# Designing a minibinder for thymidylate kinase

This site on Lacticaseibacillus thymidylate kinase mixes strands, helices and loops, with greasy side chains lying among charged ones. A binder must cover the nonpolar surface while replacing the hydrogen bonds that polar groups would otherwise make with water. All structures and binding effects here are computed by a model, not measured.

Target sequence: MKLVHIIGADGTGKSTICLELENVLHSSHAHDLYRSNPSLHDFIGIYQLPDNEVVAIISQGDLEQIIKKHIVELEKELNVLSLSFPDLDYLVLTSRSKGAGYCFVRNLCDTKIVGTKRLASVNYFPFRTNKLTLNNNTEMDQKNCLRSSYGKHLSSLDRV

Starting binder, 92 residues: MSEEIEKVLRELARQNVKDYIEIDPDPEDGFEIIFDEEQSEEVRELLSKLFELVAKEYGDDKREEAQNFFVQLIFYFFFKSNSLRRRRRRRR

A model of the two together, with the target as the first chain:
Amino acid sequence: MKLVHIIGADGTGKSTICLELENVLHSSHAHDLYRSNPSLHDFIGIYQLPDNEVVAIISQGDLEQIIKKHIVELEKELNVLSLSFPDLDYLVLTSRSKGAGYCFVRNLCDTKIVGTKRLASVNYFPFRTNKLTLNNNTEMDQKNCLRSSYGKHLSSLDRV
Amino acid sequence: MSEEIEKVLRELARQNVKDYIEIDPDPEDGFEIIFDEEQSEEVRELLSKLFELVAKEYGDDKREEAQNFFVQLIFYFFFKSNSLRRRRRRRR
């Protein structure tokens, strides 16, 4: 299973990215297996790609308690489909850039996602500033997520 | 999205870059793409080329285009990369 983790503060457009991703899945002939809140931008979706791969999107999940609640709901809806969490090929989640919710998503790879490794590297490429670099060794290399037990966000918590 | 950017994304997809990707869409300080491991020199060169092209095409005032770029990045890195292996051979 591959994990896409969309992070960011409050109204940075995380749910909008999830909605546009759903539109691209539909344009690529994905079928809806499940879609909560059919007309809302805060949703849980389960999709099957033309090659039978399964994608889940949870567009809503800024806080740990909210993220956990939506994971439980996703597992329930997978079970209705006679699927389980390991049957997902791709999972898209959202959280804040730090805090307990961020750490929960980082740790999810170790507890529920088989075959995922928790080695972290950072390639920071700012678009808005003249700080864009032409190499992968940027000022953000110091922000490398810690080894297995520590994510990038755990490092950030230590520096608050 | 330009044909040059799409070509680099397809080449990155061939490299089987990640099982985990973290995307920070905050355009004020730039976009962060975070991987769960150190990348090879070839992948890092492709990433540098990608962001050079993106910076040239989108500039500082392209928040909506930047969101579309992230959607295309997710699409090429994760969803299309697995399907594209069979299709690339067909295109020869």
């Amino acid at each position: 299973m591959k994990l896409v983790h969309i992070i960011g503060a409050d109204g940075t457009g995380k749910s909008t990215i999830c909605l546009e991703l759903e539109n691209v899945l539909h344009s690529s002939h994905a079928h809806d297996l499940y879609r909560s809140n059919p007309s809302l931008h805060d949703f849980i979706g389960i999709y099957q790609l033309p090659d039978n791969e399964v994608v889940a999107i949870i567009s809503q999940g800024d806080l740990e308690q909210i993220i956990k609640k939506h994971i439980v709901e996703l597992e329930k809806e997978l079970n209705v489909l006679s699927l389980s969490f390991p049957d997902l090929d791709y999972l898209v989640l959202t959280s804040r850039s730090k805090g307990a919710g961020y750490c929960f998503v980082r740790n999810l790879c170790d507890t529920k996602i088989v075959g995922t490794k928790r080695l972290a590297s950072v390639n920071y490429f700012p678009f808005r500033t003249n700080k864009l670099t032409l190499n992968n060794n940027t000022e953000m290399d110091q922000k490398n997520c810690l080894r297995s037990s520590y994510g990038k966000h755990l490092s950030s918590l230590d520096r608050v | 999205m330009s044909e040059e950017i799409e070509k680099v994304l397809r080449e990155l997809a061939r490299q089987n870059v990640k099982d985990y990707i973290e995307i920070d869409p905050d355009p004020e300080d730039g976009f962060e793409i975070i991987f769960d491991e150190e990348q090879s020199e070839e992948v890092r060169e492709l990433l540098s080329k990608l962001f050079e092209l993106v910076a040239k095409e989108y500039g500082d005032d392209k928040r909506e285009e930047a969101q579309n770029f992230f959607v295309q990045l997710i699409f090429y890195f994760f969803f299309k990369s697995n399907s594209l292996r069979r299709r690339r051979r067909r295109r020869r």

Each trial mutates the reference, the best design so far. The first reference is the starting binder, which the model cannot place reliably on the target. Residues belong to the binder unless identified as the target's.

## The third helix

Trial 1. Does binding get better or worse with glutamine in place of Val71?

Result: Probably worse, by prediction, so the reference stays. Neither version docks convincingly, leaving no contacts to explain the difference.

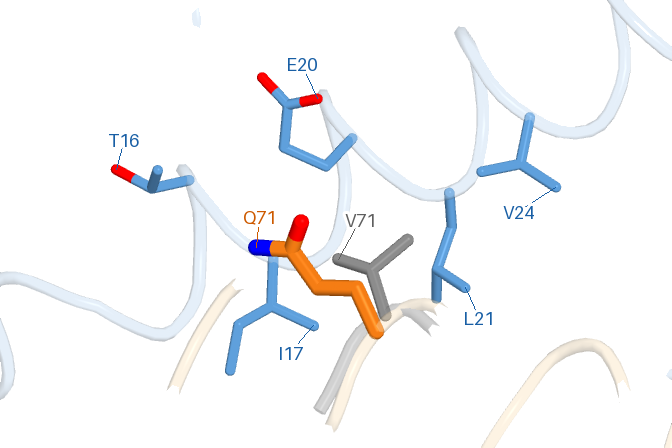
Glutamine (orange) in place of Val71 (gray), with target Ile17, Glu20 and Leu21 in blue. Each close-up shows one of several predicted models, with close polar atoms joined by dashes; the text follows the consensus of the predictions, so the two can differ.

Trial 2. Briefly, what does tyrosine in place of Asn82 do to binding?

Result: It improves predicted binding and is carried forward. The binder now has a defined position, with Tyr82 against target Leu49. An aromatic ring plausibly covers leucine better than a small amide can.

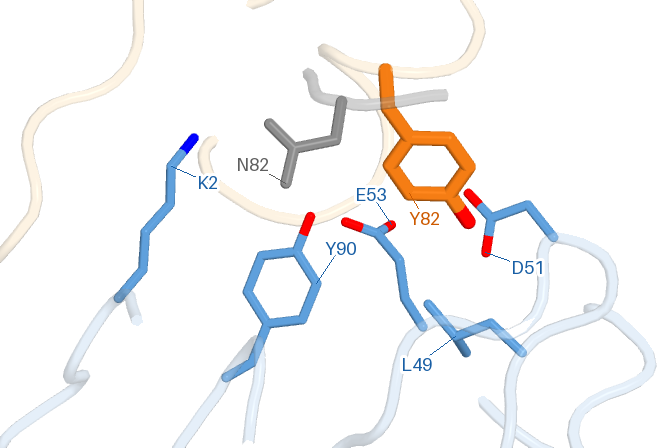
Tyrosine in place of Asn82, with target Leu49, Glu53 and Tyr90.

## The strands and loops

Trial 3. Would leucine in place of Ile23 strengthen, weaken or preserve binding?

Result: It weakens binding greatly, by the model's estimate, and is dropped. In the first strand, Ile23 forms backbone hydrogen bonds with target His5 and Ile7; with leucine, reliable docking is lost. Isoleucine's nonpolar side chain, branched next to the backbone, may be what steadies this strand pairing.

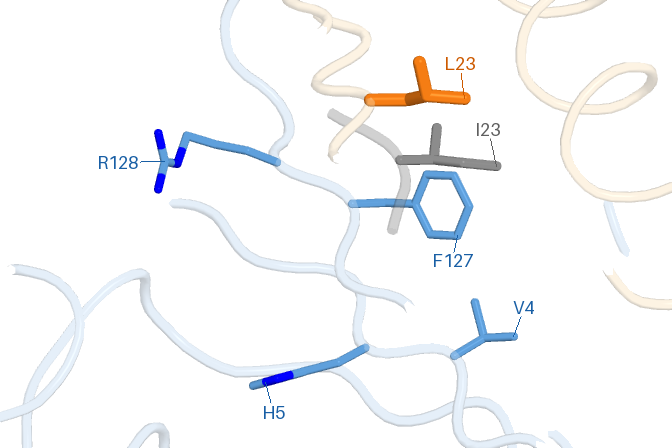
Leucine in place of Ile23, with target Val4 and His5.

Trial 4. Is the effect on affinity positive, negative or null for leucine in place of Pro25 plus methionine in place of Phe35?

Result: Positive, as modelled, and both are kept. Loop residue Pro25 touched target Ile6 and Ile17. Leucine also reaches target Thr12 and Lys14 and bonds to the backbone of target Ile7, perhaps using the amide hydrogen that proline lacks. In the second strand, Phe35 only grazed the target, whereas Met35 makes a backbone hydrogen bond with target Ser121. The binder shifts, and Asp26 gains hydrogen bonds to target Ala9 and Ser97. Neither mutation can be credited alone.

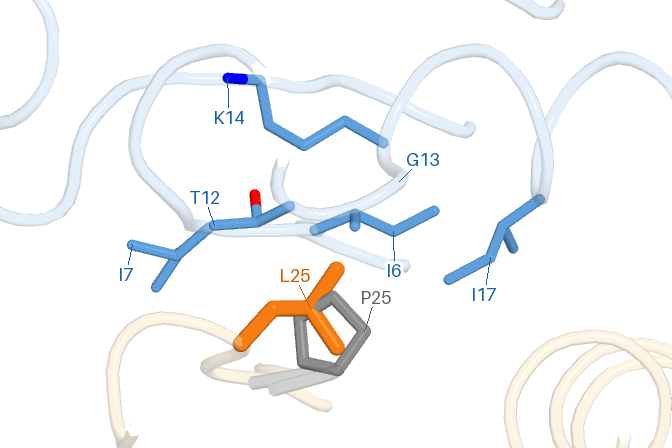
Leucine in place of Pro25, the old binder overlaid on the new pose, with target Ile6, Ile7 and Ile17.

Trial 5. Is binding better or worse with aspartate in place of Glu32?

Result: Most likely neither, the model suggests, and the reference stands. Glu32, in the second strand, lies against target Val122 and Tyr124, which the shorter aspartate hardly reaches. That packing seems dispensable here.

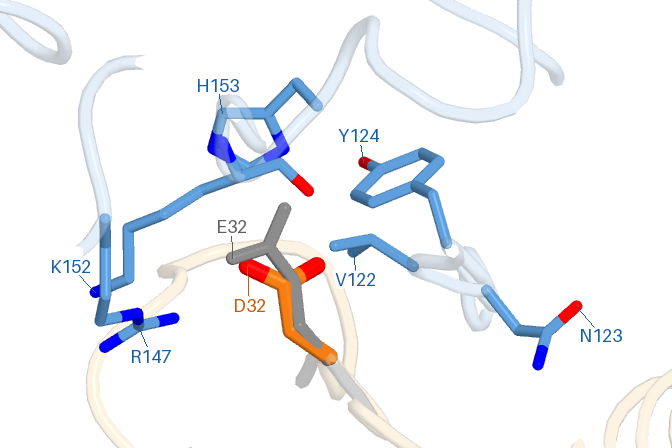
Aspartate in place of Glu32, with target Val122 and Tyr124.

Trial 6. What happens to binding with glutamate in place of Asp60 and glutamine in place of Phe75?

Result: Little change is predicted, and neither is kept. Loop position 60 trades packing with target Arg128 and Thr129 for a backbone hydrogen bond to that arginine. Helix position 75 keeps target Val24 but loses target Ser28. Gains and losses may cancel.

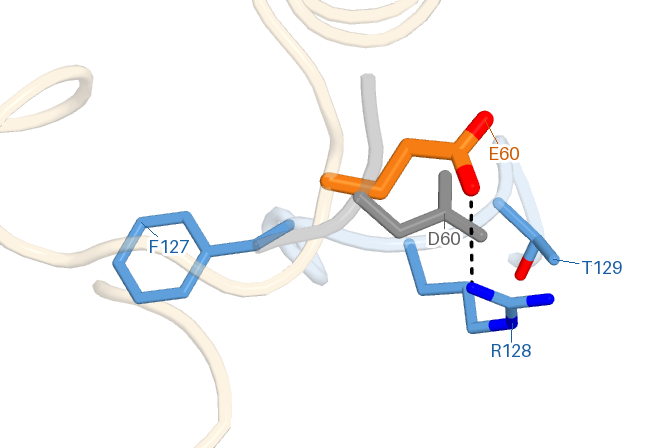
Glutamate in place of Asp60, with target Arg128 and Thr129.

## Around the target's first strand and adjoining loop

Trial 7. What is your estimate for asparagine in place of Glu22: stronger, weaker or preserved binding?

Result: Far weaker, by computation, so Glu22 stays. It contacts target His5 and Ile7, hydrogen-bonds to target Tyr102 and forms a salt bridge with target Arg106. The variant has no dependable placement. Charge need not be the cause, since a short polar group may simply suit the surface around target Ile7 poorly.

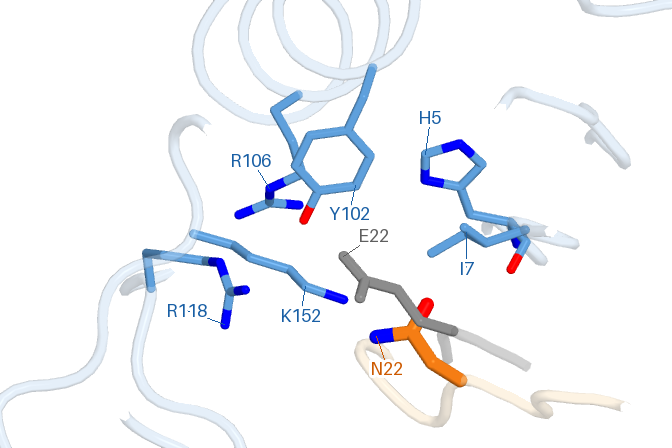
Asparagine in place of Glu22, overlaid on the earlier pose, with target Ile7, Tyr102 and Arg106.

Trial 8. Is the effect of histidine in place of Gln67 positive, negative or null?

Result: Essentially null for predicted affinity, and the reference is unchanged. Both residues touch target Ile17 from the third helix. Histidine loses a hydrogen bond to the backbone of target Thr12, possibly offset by a new salt bridge from Glu37 to target Arg118.

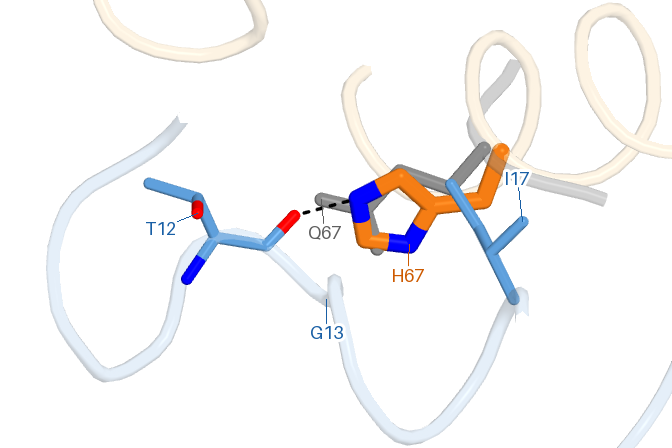
Histidine in place of Gln67, with target Thr12, Gly13 and Ile17.

Trial 9. Does binding get worse or better with threonine in place of Ile23?

Result: Much worse, as predicted by the model, so isoleucine remains. The backbone pairing with target His5 and Ile7 gives way to uncertain docking. Threonine has isoleucine's branching and leucine its greasiness, which suggests that this position needs both.

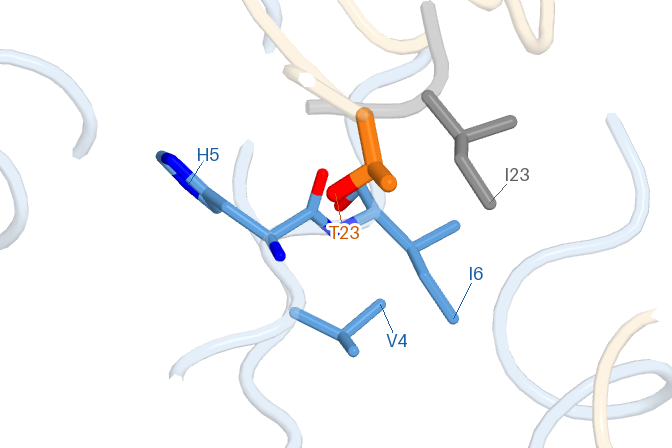
Threonine in place of Ile23, overlaid on the earlier pose, with target Val4, His5 and Ile6.

Trial 10. How does binding respond to tryptophan in place of Leu25, glutamine in place of Glu28, histidine in place of Phe31 and glycine in place of Asp36?

Result: Modelled binding is severely impaired, with no clear docking, and all are discarded. Leu25 nestled by target Ile6 and Ile17, and Phe31 met target Phe125 and Phe127, while Glu28 and Asp36 made only glancing contact. Crowding by tryptophan, weaker aromatic packing or a strand loosened by glycine could each contribute.

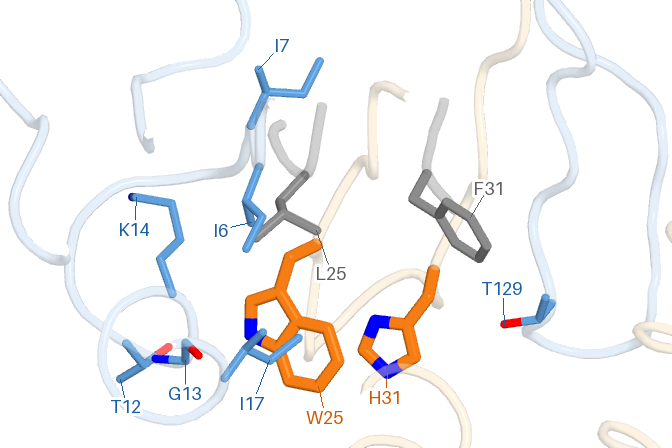
Tryptophan in place of Leu25 and histidine in place of Phe31, with target Ile6, Ile17 and Thr129.

Trial 11. Would arginine in place of Glu22, with asparagine in place of Asp36, strengthen, weaken or preserve binding?

Result: The pair weakens predicted binding and is not kept. Arg22 still touches target His5 and Ile7, but loses the bond to target Tyr102 and brings positive charge beside target Arg106. The binder shifts, and Tyr20 loses its hydrogen bond to target His5. Position 36 stays marginal, so repulsion is a plausible, though not isolated, cause.

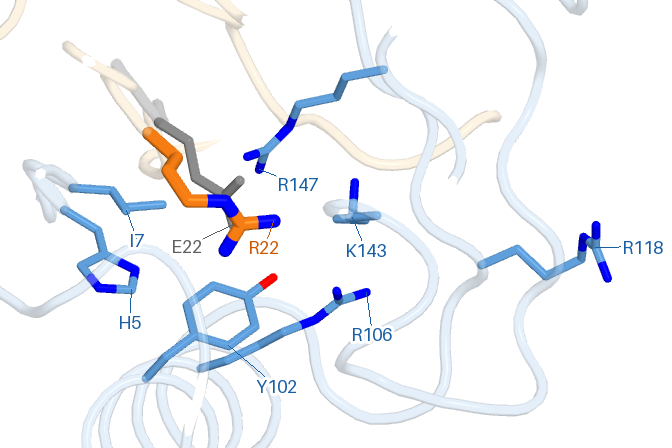
Arginine in place of Glu22, with target His5, Tyr102 and Arg106.

## The loop between the binder's strands

Trial 12. Is the effect positive, negative or null for tryptophan in place of Pro27 plus alanine in place of Ile74?

Result: Strongly negative for computed affinity, so the reference holds. Pro27 rested on target Tyr124, and Ile74, in the third helix, on target Val4 and Leu21. The variant cannot be placed with confidence, perhaps because the loop loses rigidity or alanine leaves a cavity.

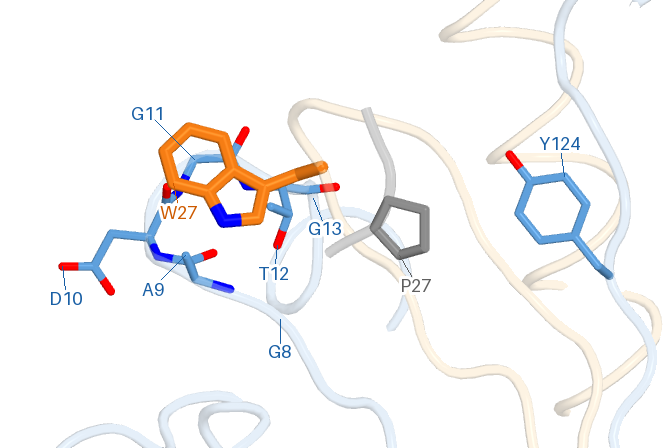
Tryptophan in place of Pro27, overlaid on the earlier pose, with target Gly8, Ala9 and Tyr124.

Trial 13. Is binding better or worse with tyrosine in place of Asp29?

Result: Most likely neither, by prediction, and aspartate stays. Asp29 hydrogen-bonds to target Tyr124 and the backbone of target Phe127, whereas tyrosine finds no lasting partner. The binder shifts and Asp26 loses its bonds too, so the contacts do not explain the tolerance.

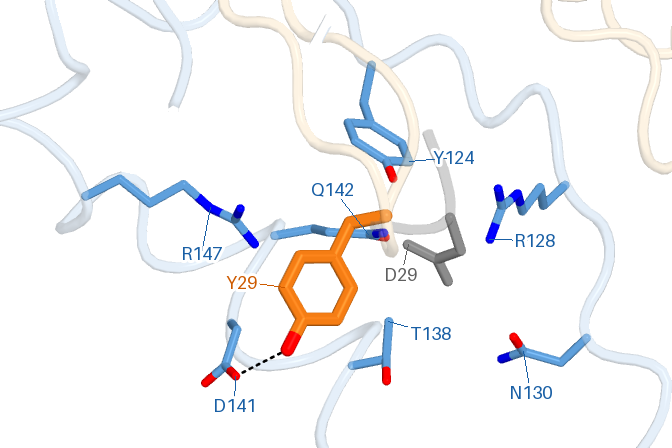
Tyrosine in place of Asp29, with target Tyr124 and Arg128.

## The helices and strands together

Trial 14. Briefly, what does lysine in place of Ser83 do?

Result: It improves modelled binding and joins the reference. Neither residue holds a contact with the target from this spot in the third helix, so the benefit may be indirect. Elsewhere, Asp19, Leu25 and Ile34 gain packing with target Val114, Gly13 and Arg147 respectively, while Phe79 and Tyr82 lose some.

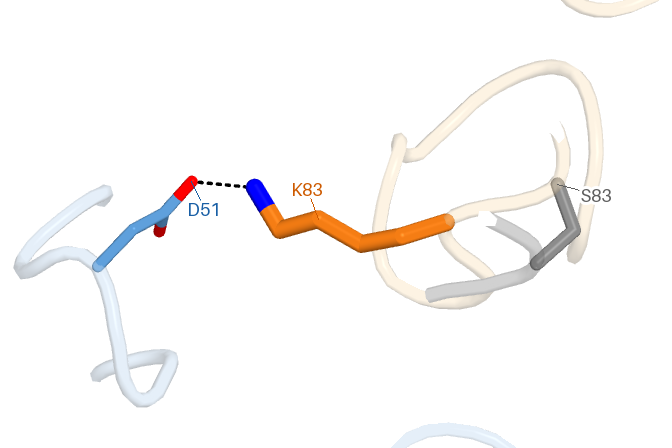
Lysine in place of Ser83, with target Asp51.

Trial 15. Is binding strengthened, weakened or preserved by valine in place of Ile21, phenylalanine in place of Ser48, leucine in place of Phe75 and aspartate in place of Tyr76?

Result: Weakened, by the model's estimate, and none is adopted. Val21 retains the strand contacts. In the helices, position 48 swaps a hydrogen bond with target Asn123 for packing against target Phe125, Leu75 loses target Ile17, and Asp76 gives up target Val24 and Ser27. Reduced nonpolar coverage may be responsible, but no mutation is isolated.

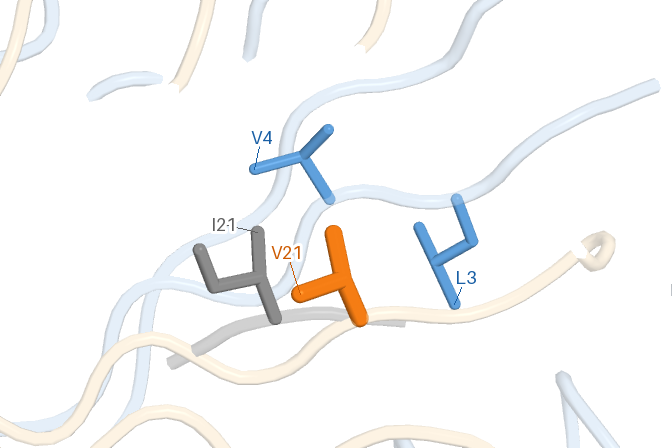
Valine in place of Ile21, with target Leu3 and Val4.

Trial 16. Positive, negative or null: aspartate in place of Glu22, glutamate in place of Asp36, and tyrosine in place of both Leu47 and Phe70?

Result: Sharply negative for predicted affinity, with docking unresolved, so the reference stays. Glu22 reached target His5, Ile7 and Tyr102, and Phe70 lay against target Phe125 and Phe127; Asp36 and Leu47 only brushed the target. A short polar residue at 22 echoes trial 7, although burying new hydroxyl groups could also be costly.

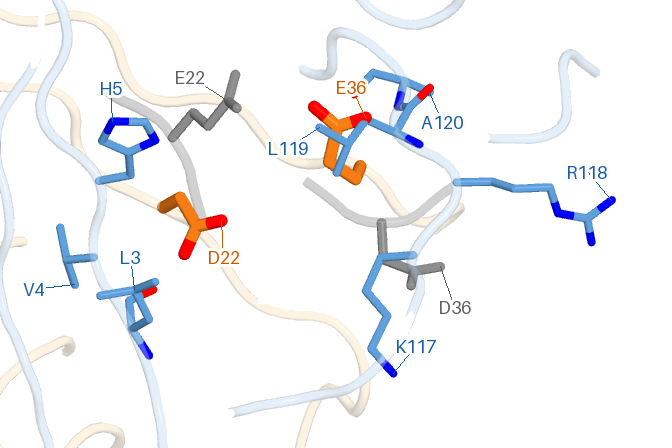
Aspartate in place of Glu22 and glutamate in place of Asp36, overlaid on the earlier pose, with target His5, Lys117 and Leu119.

Trial 17. Does binding get worse or better with valine in place of Glu22, aspartate in place of Glu38, glutamate in place of Asp60 and leucine in place of Phe79?

Result: Better, the model predicts, and all are kept. In a shifted pose, Val22 gives up target His5 and Tyr102 and sits against target Ile7 and Leu119, a plausible match for a nonpolar, strand-favoring residue. Position 60 moves from packing against target Lys131 to a salt bridge with it. Leu79 exchanges target Leu21 for target Leu25 and adds a hydrogen bond from its backbone to target Tyr90. Loop position 38 still has no steady partner. The credit cannot be divided.

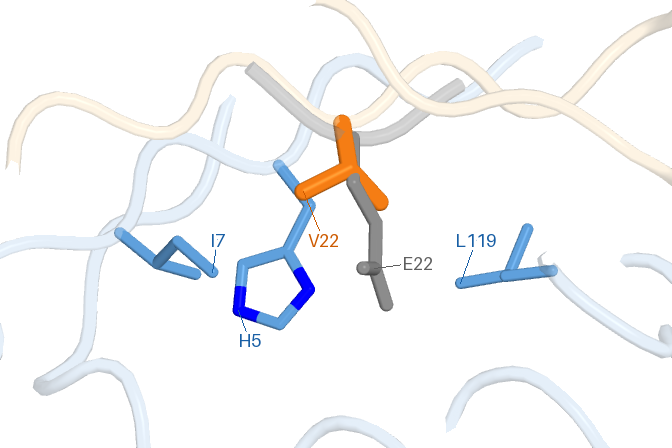
Valine in place of Glu22, the old binder overlaid on the new pose, with target His5, Ile7 and Leu119.

## The whole interface

The design from trial 17 is the best overall, with a confidently modelled interface and far better predicted binding than the start. It carries Val22, Leu25, Met35, Asp38, Glu60, Leu79, Tyr82 and Lys83.

Final sequence: MSEEIEKVLRELARQNVKDYIVIDLDPEDGFEIIMDEDQSEEVRELLSKLFELVAKEYGEDKREEAQNFFVQLIFYFFLKSYKLRRRRRRRR

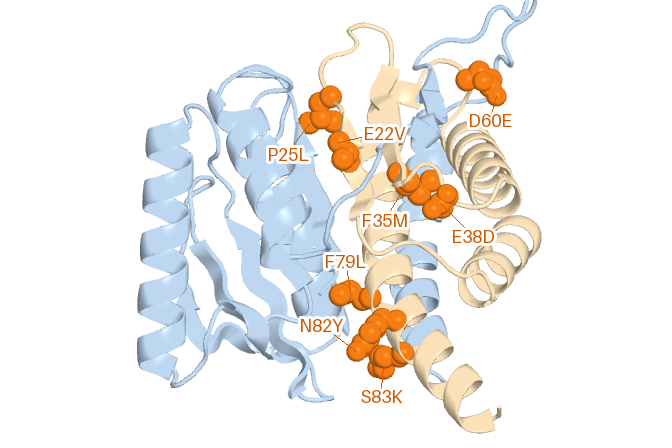
The final complex, target pale blue and binder pale orange, with side chains that differ from the start as orange spheres.

The predictions favor backbone pairing along two target strands: Ile21 and Val22's other neighbor, Ile23, with target Leu3, His5 and Ile7, and Phe31, Ile33 and Met35 with the target stretch from Ala120 to Phe125. They favor isoleucine at 23 and leucine at 25, and accept valine or glutamate at 22. Large nonpolar or aromatic residues at 31 and 70 cover target Phe125, while those at 75, 76, 79 and 82 cover the patch around target Val24 and Tyr90. Complementary charges complete the final model, with Glu60 meeting target Lys131 and Lys83 now meeting target Asp51.

The predictions disfavor leucine or threonine at 23 and asparagine at 22. Less certainly, because these came with other mutations, they disfavor aspartate or arginine at 22, tryptophan at 25 or 27, and stripping nonpolar bulk from 74 or 76.